Target, a DUF2188 domain-containing protein from Bacteroidota: MWTPTHFPAAMRSLNPSIRAKAIEIANSLLEQGQTDKQRVVMLSVEEARRWARLRKVESVNVPTYA
Starting binder, a nanobody, numbered sequentially along the chain: QVKLEESGGGLVQAGGSLRLSCAASERVGRVFSMAWFRQAPGAEREFVAVIFWATRLAYYADSVKGRFTISRDNAKVTVYLQMNNLKREDTAVYFCAVEVAIPGGPPGAGELYWGQGTQVTVSS

Computed backbone of the complex, before any changes:
Amino acid sequence: MWTPTHFPAAMRSLNPSIRAKAIEIANSLLEQGQTDKQRVVMLSVEEARRWARLRKVESVNVPTYA
Amino acid sequence: QVKLEESGGGLVQAGGSLRLSCAASERVGRVFSMAWFRQAPGAEREFVAVIFWATRLAYYADSVKGRFTISRDNAKVTVYLQMNNLKREDTAVYFCAVEVAIPGGPPGAGELYWGQGTQVTVSS
Repeated sequence: MWTPTHFPAAMRSLNPSIRAKAIEIANSLLEQGQTDKQRVVMLSVEEARRWARLRKVESVNVPTYA
Repeated sequence: QVKLEESGGGLVQAGGSLRLSCAASERVGRVFSMAWFRQAPGAEREFVAVIFWATRLAYYADSVKGRFTISRDNAKVTVYLQMNNLKREDTAVYFCAVEVAIPGGPPGAGELYWGQGTQVTVSS
């Protein structure tokens, strides 16, 4: 179980909003029964970064649609 | 080349429901996620929901939590958006997006492909 004050070292370089999402994802995976903590951390960081990129896309116009 | 086919849009009365579908072409590489965005007249495009392939976890914009549910078909590259208790402010063009791995690219690198959008109109 990870928290904003106790989280894997791999998440330290993430900005606070992405780190909060990565912690949320990691805890969800642990609750689903994932036992490989290294894999949990890796998936959580990767997914949080992809999540952040999707949020940035919302500030860009969609391709032209006739 | 990834092509997305969206369906399920239309006109619905406030309080009603719609289910959107989006299918990617069969020649899709490794999928990272599929998502829905929307754009109302005169507004910027806004994130609605995403589902990730590796974790099977879904995330929602605050404005739709509890009313919308994103889901996927495990056998096909297909995503659905179940929209319940629709409100006038949900009126928008809804766009499907898929992020797929770049063939031969750096590990974890992805490319985002967009559908052409489907109109959802919620009347009073």

No binding has been measured for anything described here; every structure, contact and effect is a computed prediction.

## Round 1

The edits are T55A and L112I. In the starting design, the first reference, the binder's Thr55 (CDR2) packs against target residues Leu29 and Glu47 and hydrogen-bonds to Glu47. Leu112 (CDR3) packs against the target's Leu54.

Together, these edits within the binding region of the binder are predicted to strongly disfavor binding to the target. The reference stays. The model settles on no reliable placement, so new contacts cannot be read. Alanine's side chain cannot hydrogen-bond, which may contribute.

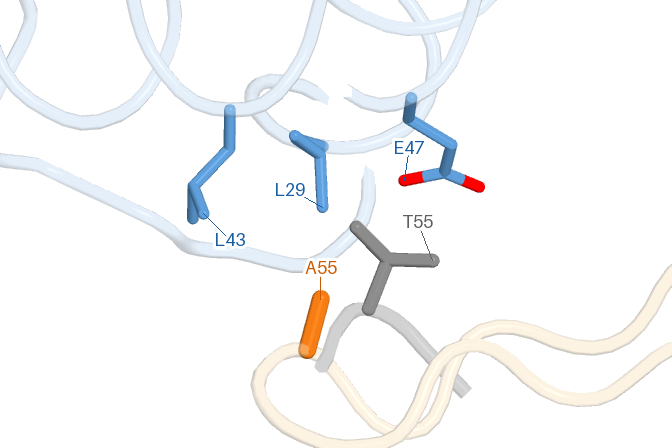
Close-up of T55A, with the old side chain in gray, the new one in orange and target residues Leu29, Leu43 and Glu47 in blue. Only one of the repeated predictions is pictured each time, with dashes for its possible hydrogen bonds; only those that persist from model to model count as bonds in the text.

## Round 2

The edits are F52M, L57A and G108L. Phe52 (CDR2) packs on the target's Glu47, Arg50 and Trp51, Leu57 (CDR2) packs on Ser28, and Gly108 (CDR3) offers a backbone hydrogen bond to Arg50.

The F52M/L57A/G108L variant shows poorer predicted binding, and the reference stays. Met52 touches the same three target residues, and Leu108 keeps the backbone bond while adding contact with Glu46. Ala57, however, makes only slight contact with Glu47, and the whole pose shifts. The smaller side chain at 57 probably leaves less contact surface, though the edits are not separated.

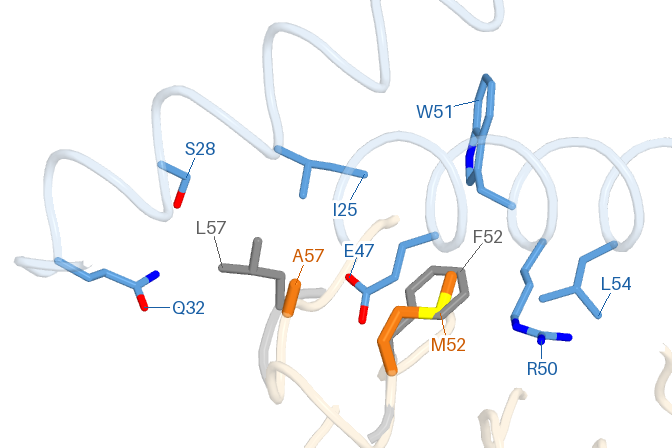
Close-up of F52M and L57A, with target residues including Ser28, Glu47, Arg50 and Trp51.

## Round 3

The edits are F52H, T55N and G110Y. Phe52 and Thr55 make the contacts already described; Gly110 (CDR3) only grazes the target's Arg50.

One would expect the F52H/T55N/G110Y variant, compared with the reference, to bind the target much more weakly. The reference stays. No dependable pose emerges, and the contacts do not show which edit matters. Asparagine can also hydrogen-bond, so lost bonding capacity at 55 is not an obvious explanation.

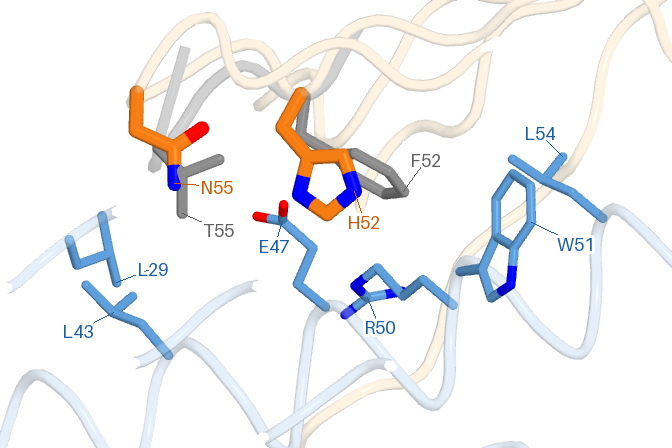
Close-up of F52H and T55N, laid onto the earlier design's pose, with target residues including Leu29, Glu47, Arg50 and Trp51.

## Round 4

The edits are S33N, Y59R and L112Y. Ser33 (CDR1) lightly touches the target's Leu54, where Leu112 also packs. Tyr59 (CDR2) packs on Lys21, Ile25 and Trp51 and hydrogen-bonds to Glu47.

The S33N/Y59R/L112Y variant: no predicted gain, no predicted loss, and the reference stays. Arg59 forms a salt bridge with the target's Glu24 and still packs on Trp51, but sits near the like-charged Lys21. Tyr112 reaches Leu54 and Val57, Phe47 gains contact with Leu54, and Asn33 grazes Arg50. Arg59's attraction to Glu24 may be offset by repulsion from Lys21.

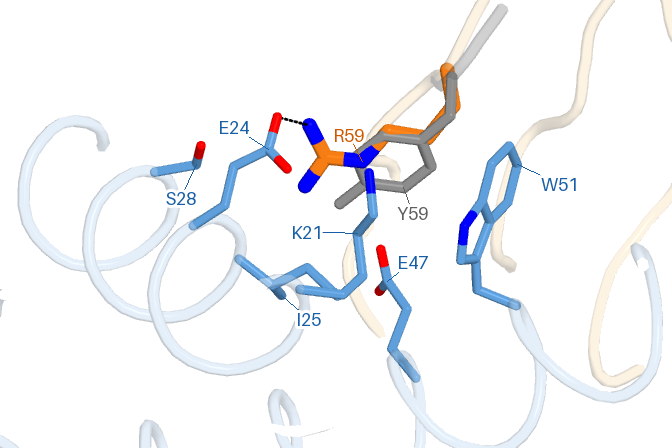
Close-up of Y59R, with target residues including Lys21, Glu24, Glu47 and Trp51.

## Round 5

The edits are T55H and Y59I. In the reference, both Thr55 and Tyr59 hydrogen-bond to the target's Glu47; Thr55 also packs on Leu29, and Tyr59 on Lys21, Ile25 and Trp51.

Within the binding region of the binder, this pair is predicted to disfavor binding to the target, and the reference stays. His55 packs on Leu29 and Leu43, while Ile59 keeps Ile25 and Trp51. Neither hydrogen bond to Glu47 remains, and losing both is a likely cost.

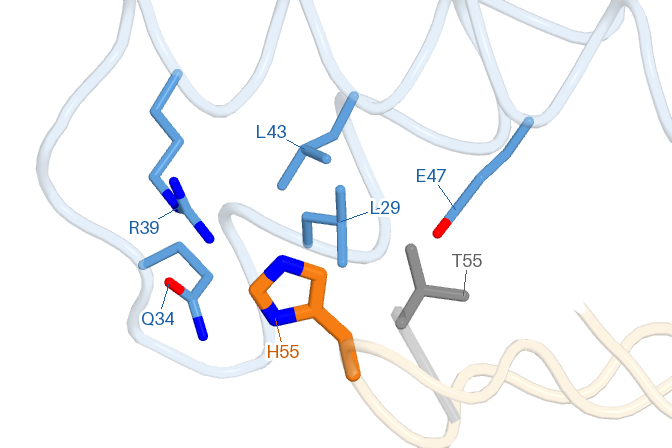
Close-up of T55H, with target residues including Leu29, Leu43 and Glu47.

## Round 6

The edits are T55H and Y59Q. The same two residues change, with the same starting contacts to Leu29, Glu47, Lys21, Ile25 and Trp51 of the target.

The T55H/Y59Q variant shows much poorer predicted binding, and the reference stays. The interface is not confidently modelled. Glutamine is polar and lacks tyrosine's aromatic ring, so it probably packs less well beside Trp51.

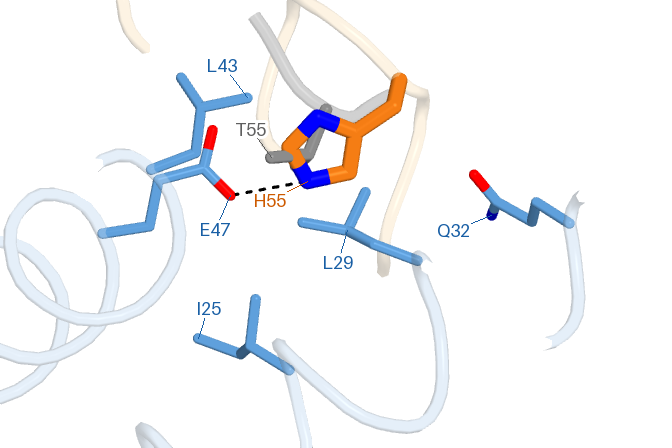
Close-up of T55H, with target residues including Ile25, Leu29, Leu43 and Glu47.

## Round 7

The edits are F32D and L57Y. Phe32 (CDR1) packs on the target's Arg50, and Leu57 packs on Ser28.

One would expect the F32D/L57Y variant, compared with the reference, to bind the target far more weakly. The reference stays. The prediction yields no trustworthy pose. Asp32 carries a charge opposite to Arg50's, yet that is evidently not enough to rescue the pair in the model.

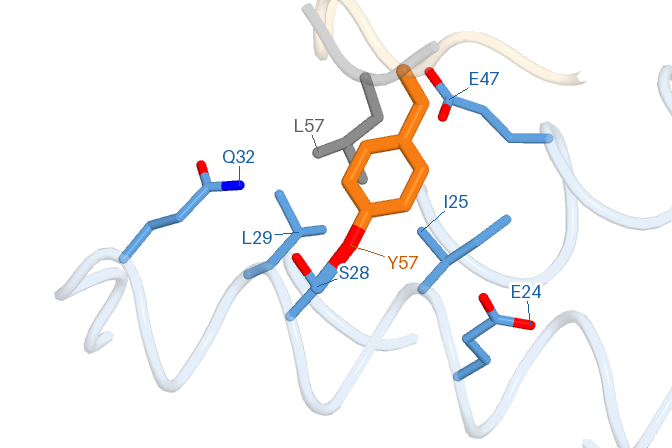
Close-up of L57Y, with target residues including Ile25, Ser28, Leu29 and Glu47.

## Round 8

The edits are F32E, T55R and L112M. They replace Phe32's packing on the target's Arg50, Thr55's packing and hydrogen bond at Glu47, and Leu112's packing on Leu54.

The F32E/T55R/L112M variant: dropped, with much worse predicted binding. The reference stays. No new contacts can be assigned with confidence. Both new charges have opposite charges nearby on the target, so simple electrostatics does not explain the result.

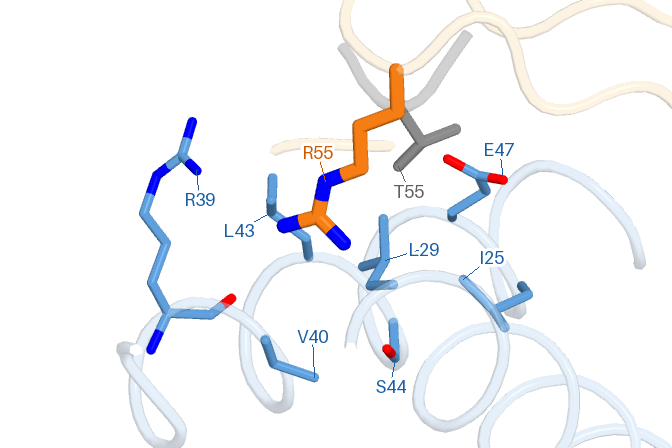
Close-up of T55R, laid onto the earlier design's pose, with target residues including Leu29, Arg39, Leu43 and Glu47.

## Round 9

The edits are T55R and Y59V. The old residues share the target's Glu47 as a hydrogen-bonding partner, and Tyr59 also packs on Lys21, Ile25 and Trp51.

This pair within the binding region of the binder is predicted to strongly disfavor binding to the target, and the reference stays. The pose is too uncertain to interpret, and the effects of Arg55 and Val59 cannot be told apart.

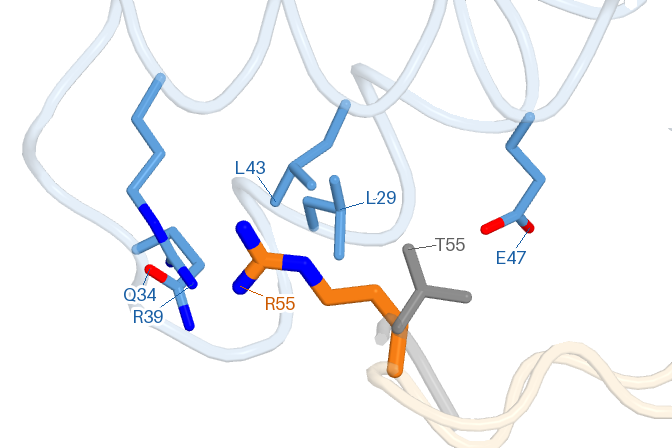
Close-up of T55R, laid onto the earlier design's pose, with target residues including Leu29, Arg39, Leu43 and Glu47.

## Round 10

The edits are F52K and Y59L. Phe52 packs on the target's Glu47, Arg50 and Trp51; Tyr59 packs on Lys21, Ile25 and Trp51 and hydrogen-bonds to Glu47.

The F52K/Y59L variant shows far poorer predicted binding, and the reference stays. No firm placement is found. Lys52 puts a positive charge where Phe52 had met Arg50, a plausible source of repulsion.

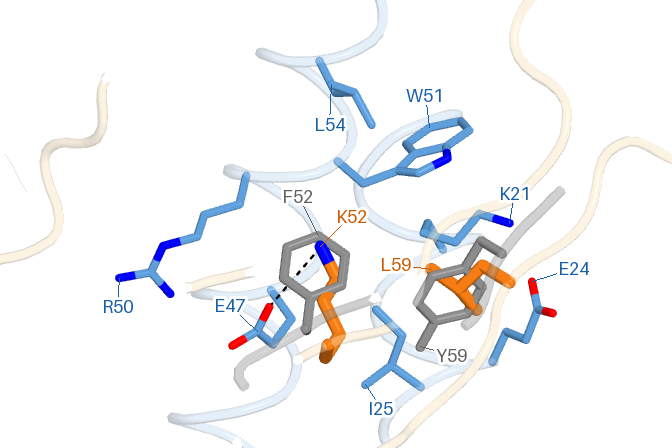
Close-up of Y59L and F52K, with target residues including Lys21, Glu47, Arg50 and Trp51.

## Round 11

The edits are T55R and L57M. Thr55 contacts the target's Leu29 and Glu47, and Leu57 packs on Ser28.

One would expect the T55R/L57M variant, compared with the reference, to bind the target much more weakly. The reference stays. Again the model commits to no interface, and nothing separates the two edits.

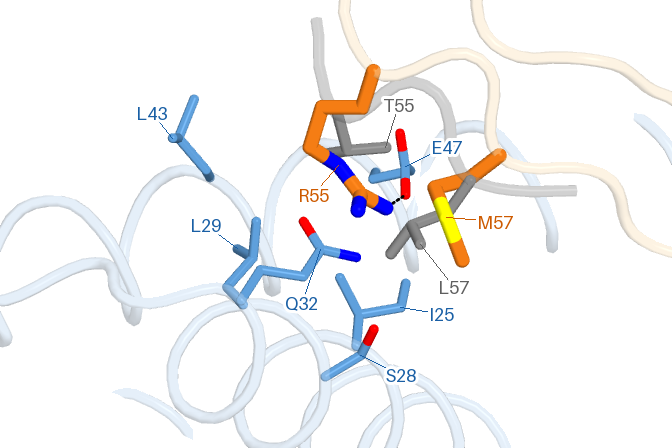
Close-up of T55R and L57M, with target residues including Ser28, Leu29, Leu43 and Glu47.

## Round 12

The edits are S33W and G108R. Ser33 lightly touches the target's Leu54, and Gly108 makes a backbone hydrogen bond to Arg50.

The S33W/G108R variant: a keeper, predicted to bind the target better. Both edits carry forward into the new reference. Trp33 packs on Arg50 and Leu54, and Phe47 gains Leu54. Arg108 keeps the backbone bond but lies near the like-charged Arg49. The larger aromatic surface at 33 probably helps, though G108R is not tested separately.

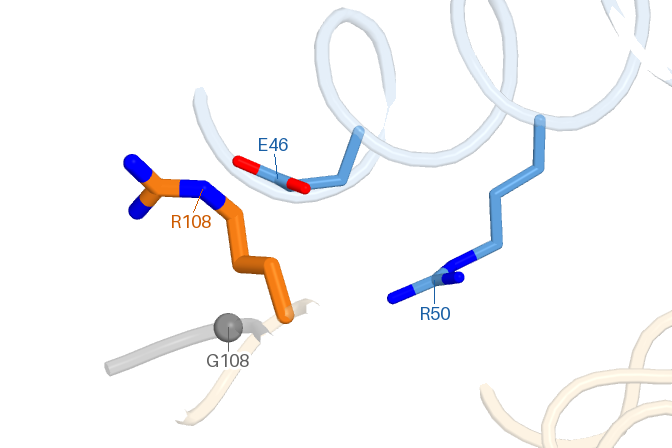
Close-up of G108R, with target residues Glu46 and Arg50.

## Round 13

The edits are Y59V and G110S. In the new reference, Tyr59 packs on the target's Lys21, Glu47 and Trp51 and hydrogen-bonds to Glu47; Gly110 has no steady contact.

These edits within the binding region of the binder are predicted to strongly disfavor binding to the target, and the reference stays. Val59 keeps only Trp51, and Ser110 grazes Arg50. Glu99 gains packing on Arg50, but Trp33 and Phe52 lose theirs there, and Leu57 loses Ser28. This broader loss of contact probably matters.

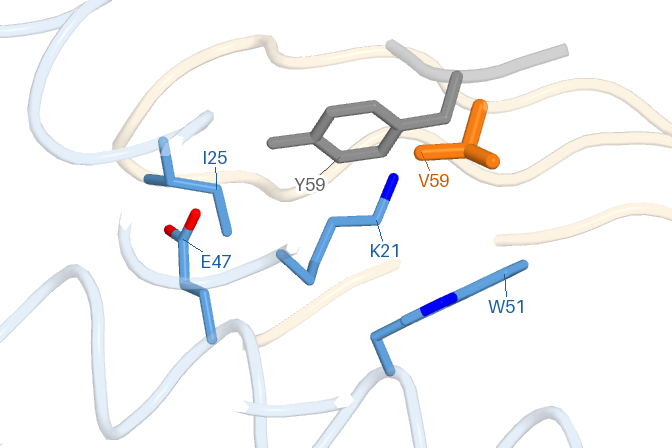
Close-up of Y59V, with target residues Lys21, Ile25, Glu47 and Trp51.

## Round 14

The edits are F32Y, W33N and Y59V. Phe32 packs on the target's Arg50, Trp33 on Arg50 and Leu54, and Tyr59 on Lys21, Glu47 and Trp51, with its hydrogen bond to Glu47.

The F32Y/W33N/Y59V variant shows better predicted binding, and all three edits carry forward. Tyr32 still packs on Arg50, Asn33 only grazes Arg50 and Leu54, and Val59 holds Lys21 and Trp51. Leu57 gains Ile25 and Leu112 gains Leu54, while Phe52 loses Arg50 and Glu99 loses its salt bridge with Arg53. These mixed changes do not fully explain the gain.

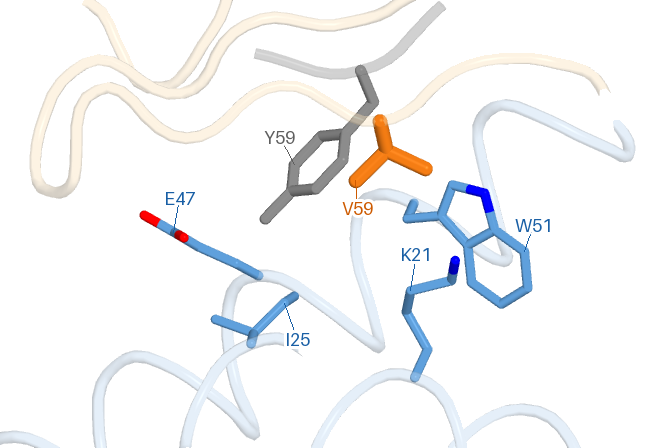
Close-up of Y59V, with target residues Lys21, Ile25, Glu47 and Trp51.

## Round 15

The edits are F52L and E99K. Phe52 now packs on the target's Glu47 and Trp51, and Glu99 (CDR3) forms a salt bridge with Arg50.

One would expect the F52L/E99K variant, compared with the reference, to bind the target far more weakly. The reference stays. No credible pose is returned. Lys99 would replace attraction to Arg50 with repulsion, a likely contributor.

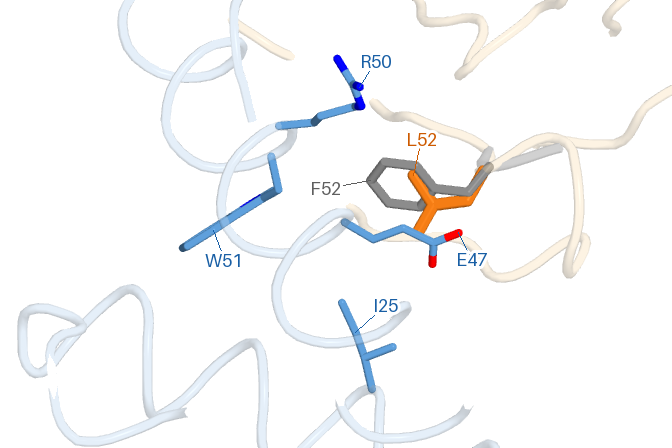
Close-up of F52L, laid onto the earlier design's pose, with target residues Ile25, Glu47, Arg50 and Trp51.

## Round 16

The edits are G110Y and E111K, both in CDR3. Neither Gly110 nor Glu111 has a steady contact with the target.

The G110Y/E111K variant: dropped, with worse predicted binding. The reference stays. Tyr110 packs on Arg53, and Glu99 regains a salt bridge there, but Lys111 finds no steady partner. Arg108's backbone bond to Arg50 and Leu112's packing on Leu54 disappear, which probably outweighs the gains.

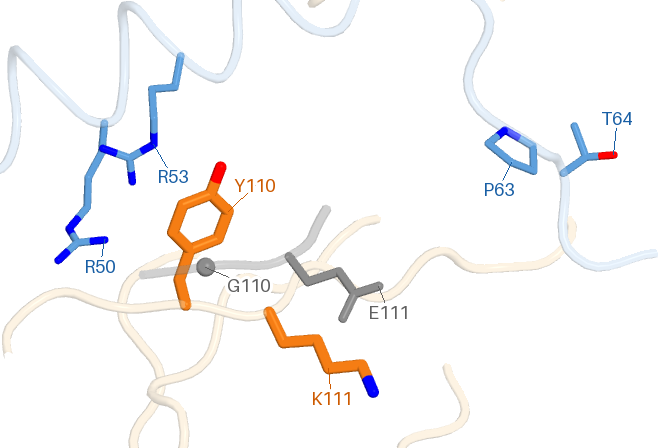
Close-up of G110Y and E111K, with target residues Arg50, Arg53, Pro63 and Thr64.

## Round 17

The edits are L57I and G110S. Leu57 packs on the target's Ile25, Ser28 and Leu29, and Gly110 has no steady contact.

This pair within the binding region of the binder is predicted to favor binding to the target, and both edits carry forward. Ile57 keeps Ile25 and Leu29 but not Ser28; Ser110 grazes Arg50. Isoleucine remains a good hydrophobic match for Ile25 and Leu29, but the contacts alone do not explain the improvement.

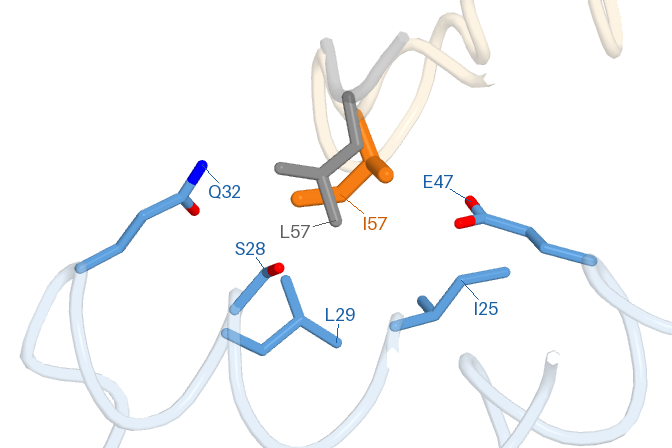
Close-up of L57I, with target residues including Ile25, Ser28, Leu29 and Glu47.

## Final design

The overall best is the round 17 variant, predicted to bind far better than the starting design: QVKLEESGGGLVQAGGSLRLSCAASERVGRVYNMAWFRQAPGAEREFVAVIFWATRIAVYADSVKGRFTISRDNAKVTVYLQMNNLKREDTAVYFCAVEVAIPGGPPRASELYWGQGTQVTVSS

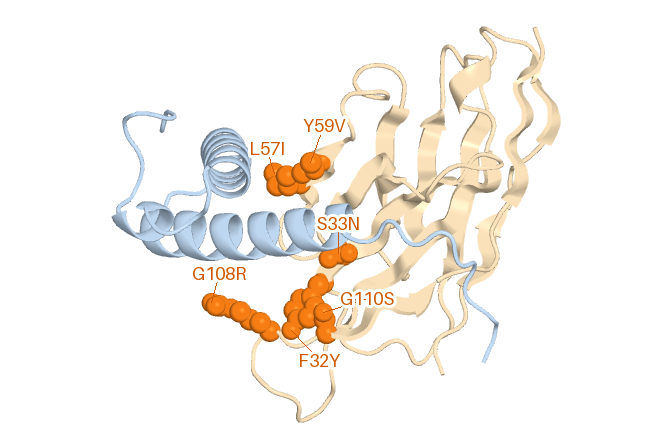
The whole final complex, with the target in pale blue, the binder in pale orange and side chains that differ from the start as orange spheres.

## What this target wants from a binder

The predictions favor a largely hydrophobic CDR2 surface with a few well-placed polar contacts. Threonine suits position 55, touching Leu29, Leu43 and Glu47 and hydrogen-bonding to Glu47; every variant replacing it fares worse, though always alongside other edits. Phenylalanine suits position 52, against Glu47 and Trp51; methionine, histidine, lysine and leucine all appear in losing combinations. At 57, a mid-sized aliphatic residue facing Ile25 and Leu29 is favored, with isoleucine in the best design.

Position 59 depends on context: valine appears in both losing and winning combinations, and arginine in a neutral one. At 32, an aromatic residue against Arg50 is favored over an acidic one. Position 33 accepts tryptophan or asparagine in improved designs.

In CDR3, Glu99 pairs with Arg50 and Arg53, so a positive charge there is best avoided. Position 108 should preserve its backbone bond to Arg50; arginine does so in the best design. Leucine at 112 suits Leu54, while tyrosine appears in a neutral combination. Serine at 110 has mixed results, and tyrosine there appears only in losing ones. Since every round combines edits, these preferences remain tentative.